Interviewer: The target is a thioredoxin domain-containing protein from the Terrabacteria group.

Target sequence: MKIIKISALWCPACLITNKAIDKIKEEQNIEVENLDYDFDEDEVKKYNVGTTLPVLIFMDQDKELFRLIGEKNYEEIMKAVGDVK

Starting nanobody, numbered sequentially: QVQLVESGGGSVQAGGSLRLSCAASGRTSSLISMAWFRQAPGKERENVAVIIIYSGSTYYAESVKGRFTISRDNAKNTVYLQMNSLKPEDTAVYYCAAPVGLGGSYHSGSFERYWGQGTQVTVSS

Predicted starting complex, target first:
Amino acid sequence: MKIIKISALWCPACLITNKAIDKIKEEQNIEVENLDYDFDEDEVKKYNVGTTLPVLIFMDQDKELFRLIGEKNYEEIMKAVGDVK
Amino acid sequence: QVQLVESGGGSVQAGGSLRLSCAASGRTSSLISMAWFRQAPGKERENVAVIIIYSGSTYYAESVKGRFTISRDNAKNTVYLQMNSLKPEDTAVYYCAAPVGLGGSYHSGSFERYWGQGTQVTVSS
């Protein structure tokens, strides 16, 4: 399992999610690919990200399983991780 | 409703310098950052620099680090891009952009992004 995190440097909601995902990444030994909404615009386009950040995309190889949109805390992300396992 | 107007573009020899300006008007109290993007003919648009309004923090694409500097004049709602050591590959239309949180709220992470009209920069060898 791999998570694609799409965030922006100007996004306050992204800060809370970033802290939570960094913790879960280490605890669960999960690969997280970070894409910046602005600096990685070409790659971000492929995921059809709307106008709400952050976005966490749960991947199995090259297949999207589901995505979380907007600010997420540790418990919300951990629930989603548990649902994949 | 935010309006962004770029200026300062032009032609310069490789190794030269230019300074771009982006003037913001309208509901400028809603601005949370301002950024410069560029698009060369036949290429995808790319972000080159970002400034966070309230902290003053700046960020750059690797291709321009050490050569470009983004700065802001709070009193004028104006952001600048100082471009030094210009290369032919810097030739592009440069756009100013600014995200605005929806509903005057910072809670959902929802935003709307405003763009200027662009200013042409041409760097000849």

Designer: All structures and outcomes here are computed predictions rather than measurements.

Interviewer: Binder V50 in CDR2 rests against target F39, and G109 in CDR3 hydrogen-bonds backbone to backbone with target L53. Is V50R/G109E worth synthesizing for tighter binding?

Designer: No, it is predicted to bind far worse, with no reliable placement. Either new charge might disrupt a close fit.

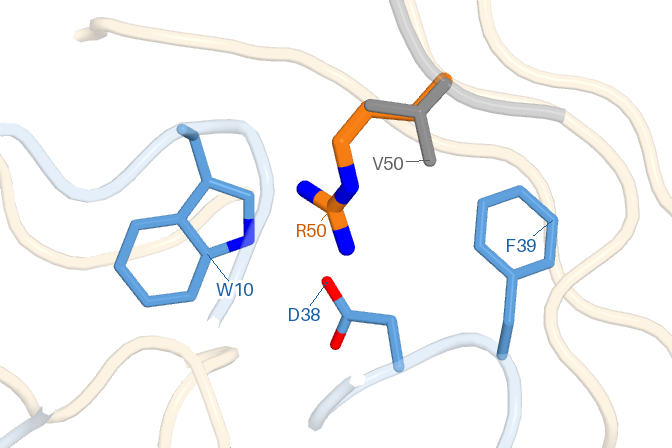
V50R overlaid on the earlier pose near W10, D38 and F39, with the old side chain gray, the new orange and target residues blue. Dashes in these pictures mark polar contacts in a single prediction; a bond that most other predictions lack is treated as absent in the text.

Interviewer: Suppose someone swaps in I32L/Y106M. I32 in CDR1 lies against target W10, while Y106 in CDR3 has no steady contact. Is that an upgrade?

Designer: Yes, a predicted upgrade, and it becomes the running best. L32 keeps the W10 contact and M106 grazes target E71, which hardly explains the gain or says which replacement is responsible.

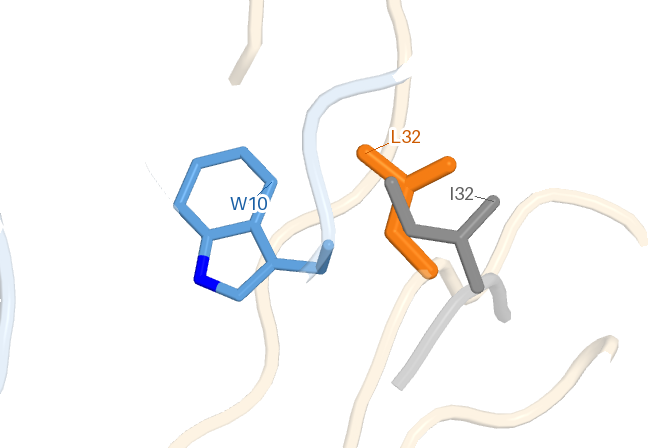
I32L beside target W10.

Interviewer: In CDR3, P99 touches target W10, while F111 nestles among target W10, Y37, T51, T52 and L53, with a backbone hydrogen bond to T51. Would you expect P99I/F111L to loosen the hold?

Designer: Yes, the modelled hold loosens sharply, leaving no dependable pose. Isoleucine may crowd W10, or leucine may fill the ring's space poorly.

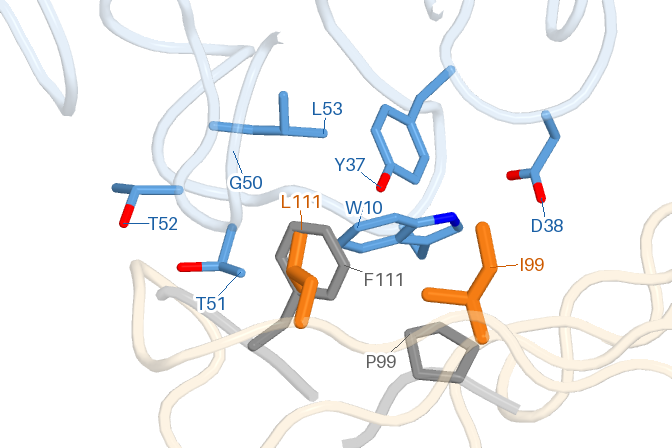
P99I/F111L near target W10, Y37, T51 and L53.

Interviewer: L32 contacts target W10, and S110 in CDR3 hydrogen-bonds to target T52. If we make L32I/S110D, do we lose affinity?

Designer: Yes, predicted affinity falls steeply. Both contacts survive, so they don't explain it. Aspartate's charge may be unwelcome, but undoing the leucine could also contribute.

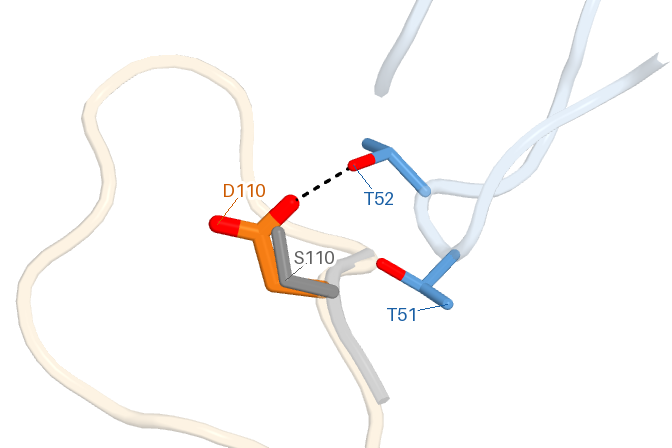
S110D near target T51 and T52.

Interviewer: In CDR3, S108 brushes target A13, while R113 lies against target Y37 and forms salt bridges with D38 and E41. Is S108G/R113S worth making?

Designer: No, it is predicted to bind far worse and finds no convincing pose. Serine cannot pair charges with that acidic patch, and glycine may make the loop floppier.

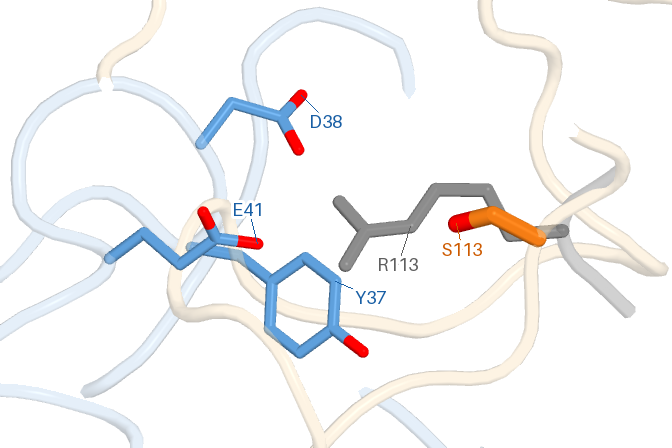
R113S overlaid on the earlier pose near target Y37, D38 and E41.

Interviewer: Suppose we swap in F111Y alone, at the ring between target W10, Y37 and L53. Is that an upgrade?

Designer: No, a predicted downgrade. Tyrosine keeps W10, L53 and the backbone bond to T51, but loses its packing against Y37, T51 and T52. The added hydroxyl probably fits poorly and shifts the ring.

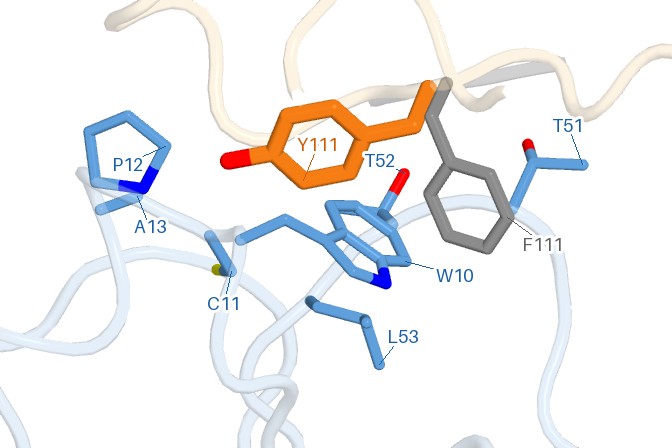
F111Y near target W10, T51, T52 and L53.

Interviewer: H107 in CDR3 hydrogen-bonds to target E71, and R113 pairs with target D38 and E41. Would H107K/R113E loosen the hold?

Designer: Yes, greatly in the prediction, and the placement becomes uncertain. Glutamate facing those acids would plausibly be repelled, though lysine's part is unresolved.

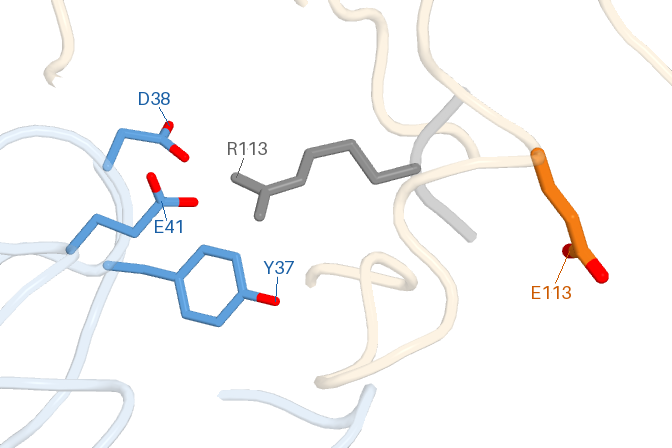
R113E overlaid on the earlier pose near target Y37, D38 and E41.

Interviewer: Y54 in CDR2 skims target L9 and W10, and F111 sits against W10 and Y37. Does Y54T/F111L cost affinity?

Designer: Yes, predicted affinity drops heavily, with no trustworthy pose. Both aromatic rings go, but I suspect F111 matters more because its contacts are more extensive.

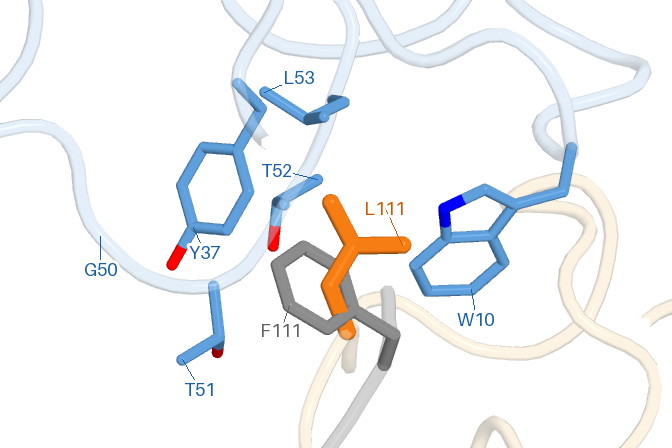
F111L near target W10, Y37, T51 and L53.

Interviewer: I52 in CDR2 presses against target L9 and W10. Is I52V worth synthesizing?

Designer: Yes, likely worth it. Predicted binding improves, so it joins I32L/Y106M in the running best. Valine keeps the same partners with one carbon less, perhaps fitting this hydrophobic spot more comfortably.

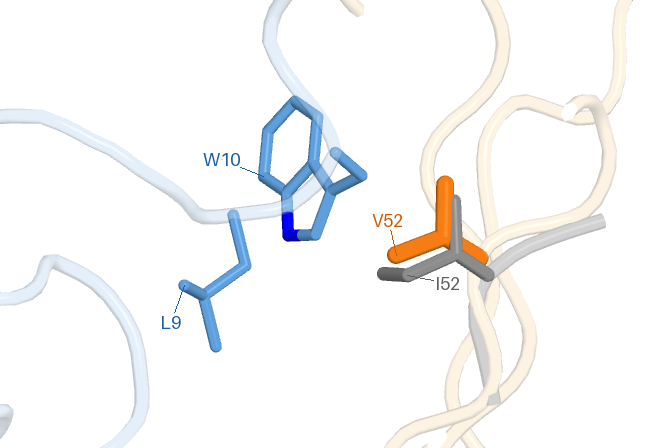
I52V beside target L9 and W10.

Interviewer: Suppose we put in P99L, where proline meets target W10. Is that an upgrade?

Designer: No, a large predicted downgrade, without a credible pose. This replacement comes alone, and suggests there is little room for a bigger side chain beside W10.

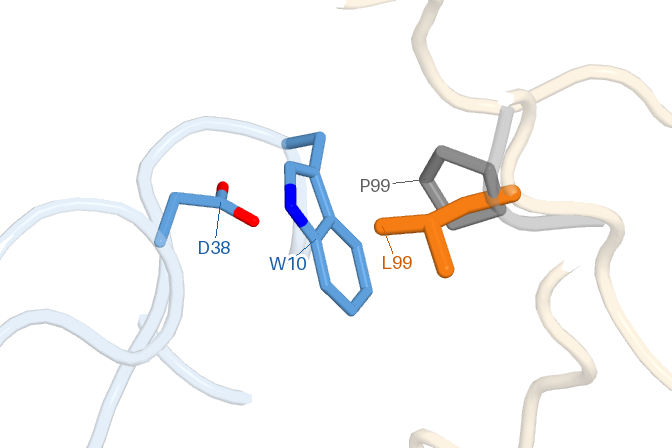
P99L near target W10 and D38.

Interviewer: S108 now lightly touches target A13, T52, L53, G70 and E71, and F111 retains its place by W10. Would S108T/F111V loosen the hold?

Designer: Yes, the computed hold is far weaker and the pose unreliable. Valine probably cannot span the space phenylalanine fills, though threonine may contribute.

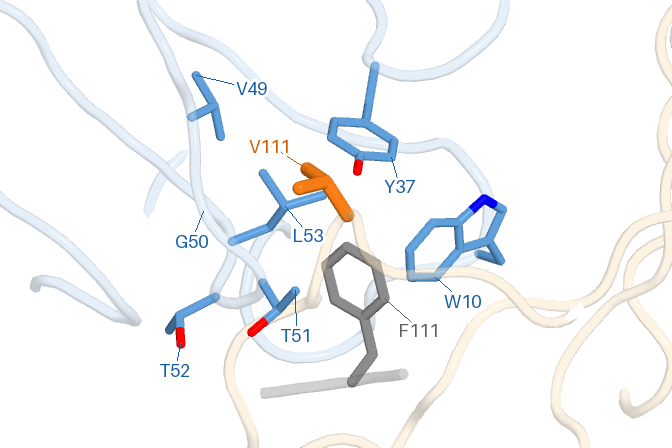
F111V overlaid on the earlier pose near target W10, Y37 and L53.

Interviewer: H107 now just grazes target A13 and E71, beside F111's patch around W10 and L53. If we make H107R/F111A, do we lose affinity?

Designer: Yes, a great deal of predicted affinity, and no placement is convincing. Alanine would leave the ring's space mostly empty, and arginine's own effect can't be separated.

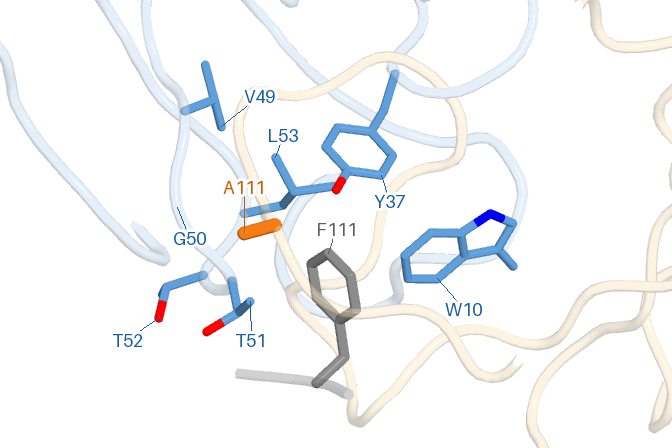
F111A overlaid on the earlier pose near target W10, Y37 and L53.

Interviewer: V52 contacts target L9 and W10, and F111 also leans on W10. Is V52I/F111L worth making?

Designer: No, it is expected to bind far worse, with no settled pose. Isoleucine at 52 allowed a pose earlier, so losing the ring is the likelier cause.

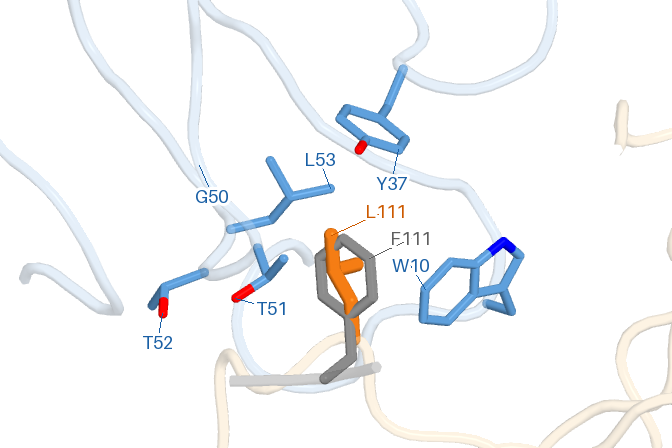
F111L near target W10, Y37, T51 and L53.

Interviewer: Suppose those same neighbours of target W10 become V52F/F111H. Is that an upgrade?

Designer: No, a severe predicted downgrade that leaves the pose in doubt. Phenylalanine may overfill position 52, while histidine is a smaller, more polar ring than the one it displaces.

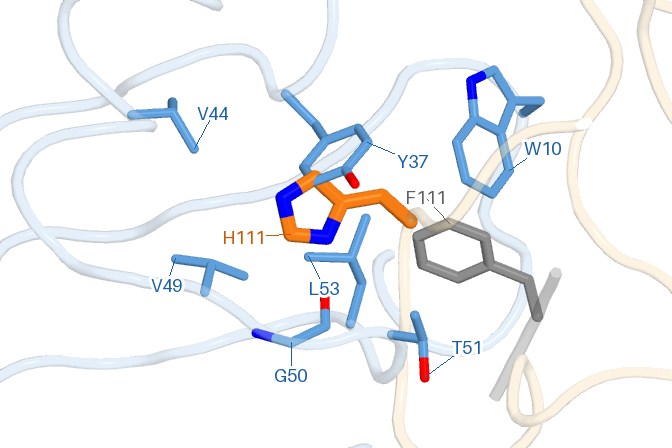
F111H overlaid on the earlier pose near target W10, Y37 and L53.

Interviewer: G109 and F111 make backbone hydrogen bonds to target L53 and T51, respectively. Would G109L/F111Y loosen the hold?

Designer: Yes, the modelled hold loosens greatly, although both bonds persist. Tyrosine again packs less extensively, and R113 loses target Y37. The drop exceeds that of F111Y alone on an earlier design, hinting that glycine's small size or flexibility matters.

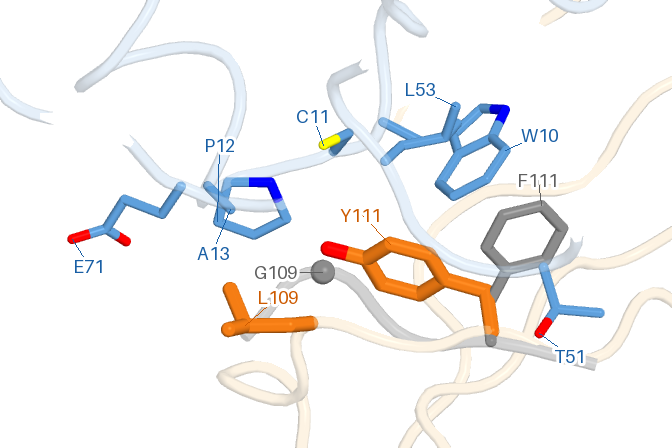
G109L/F111Y near target W10, T51, L53 and E71.

Interviewer: S33 in CDR1 sits against target W10. Does S33W cost affinity?

Designer: Yes, predicted affinity plunges, and no reliable pose emerges. Tryptophans can stack, but this position probably lacks the room.

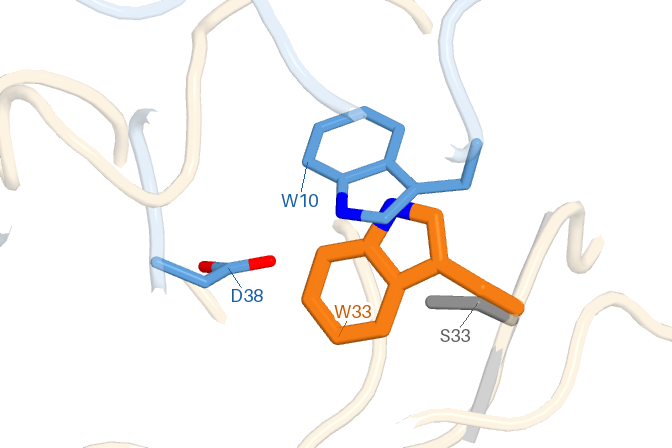
S33W overlaid on the earlier pose near target W10 and D38.

Interviewer: Y54 now brushes target L9, W10, P12 and L15, and S110 hydrogen-bonds to target T52. Is Y54F/S110R worth synthesizing?

Designer: Probably not. Predicted binding looks about the same, so it isn't kept. F54 only skims W10, R110 trades the hydrogen bond for packing against T52, and H107 gains packing and a hydrogen bond with target E71. Gains and losses may cancel.

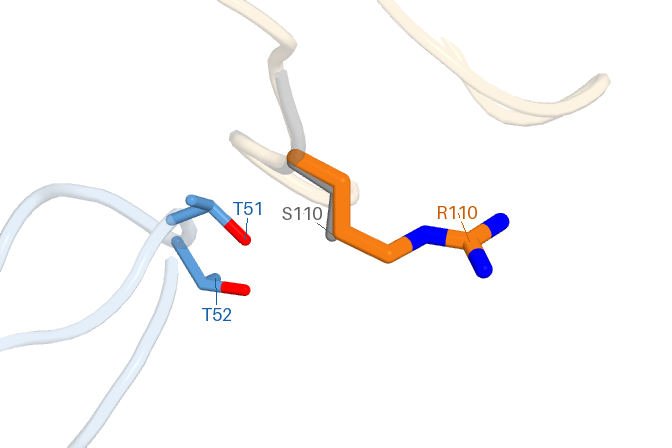
S110R near target T51 and T52.

Interviewer: S33 and P99 both lie against target W10. Suppose we swap in S33G/P99A. Is that an upgrade?

Designer: Yes, a predicted upgrade, and the new running best. A99 still contacts W10, G33 only grazes it, and L32 gains target P12. R113 loses target Y37 and its salt bridge to E41. Smaller residues may let W10 settle in better, though neither replacement is isolated.

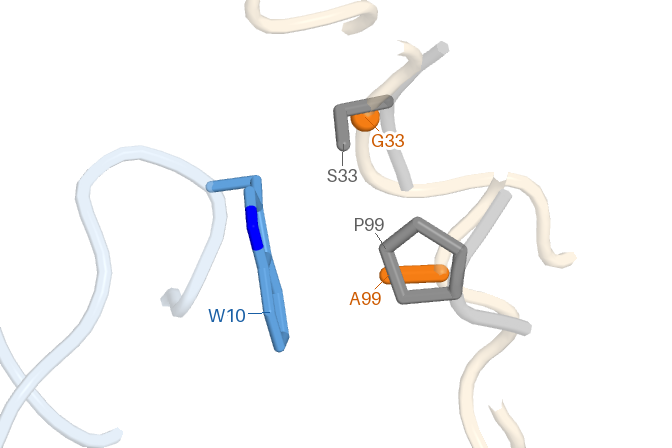
S33G/P99A beside target W10.

Interviewer: Which design comes out best overall?

Designer: The one carrying I32L/S33G/I52V/P99A/Y106M. It is predicted to bind far better than the start, with a confidently modelled interface.

Final sequence: QVQLVESGGGSVQAGGSLRLSCAASGRTSSLLGMAWFRQAPGKERENVAVIVIYSGSTYYAESVKGRFTISRDNAKNTVYLQMNSLKPEDTAVYYCAAAVGLGGSMHSGSFERYWGQGTQVTVSS

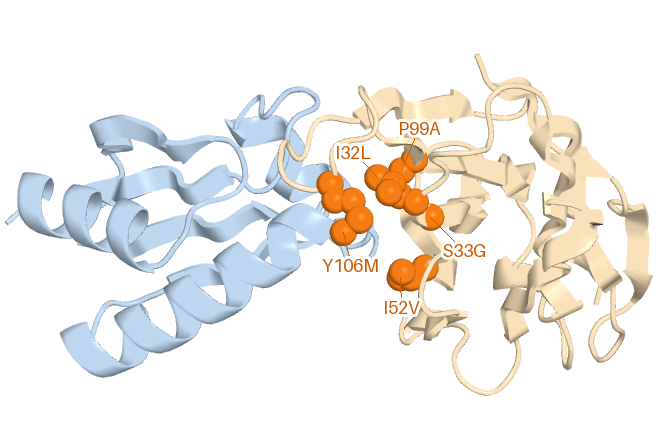
The final complex, with the target pale blue, the binder pale orange and side chains that differ from the start as orange spheres.

Interviewer: What does this target want from a binder?

Designer: The predictions favor a snug, uncrowded fit around target W10, with phenylalanine at binder 111, valine at 52, leucine at 32, and small residues at 33 and 99. Binder L32, Y54 and M106 offer hydrophobic surface to target P12, while V50 and Y59 cover target F39.

They also favor keeping the backbone bonds from binder G109 and F111 to target L53 and T51, and positive charges facing the target's acids: R113 with D38, and framework R45 with E41. Binder S110 hydrogen-bonds to target T52, though a variant with arginine there fares about as well.

The clearest things to avoid are bulk at 33 or 99 and replacing F111, even with tyrosine. Charges at 50 or 109, aspartate at 110 and removing R113 also look unfavorable, but that evidence comes only from paired replacements.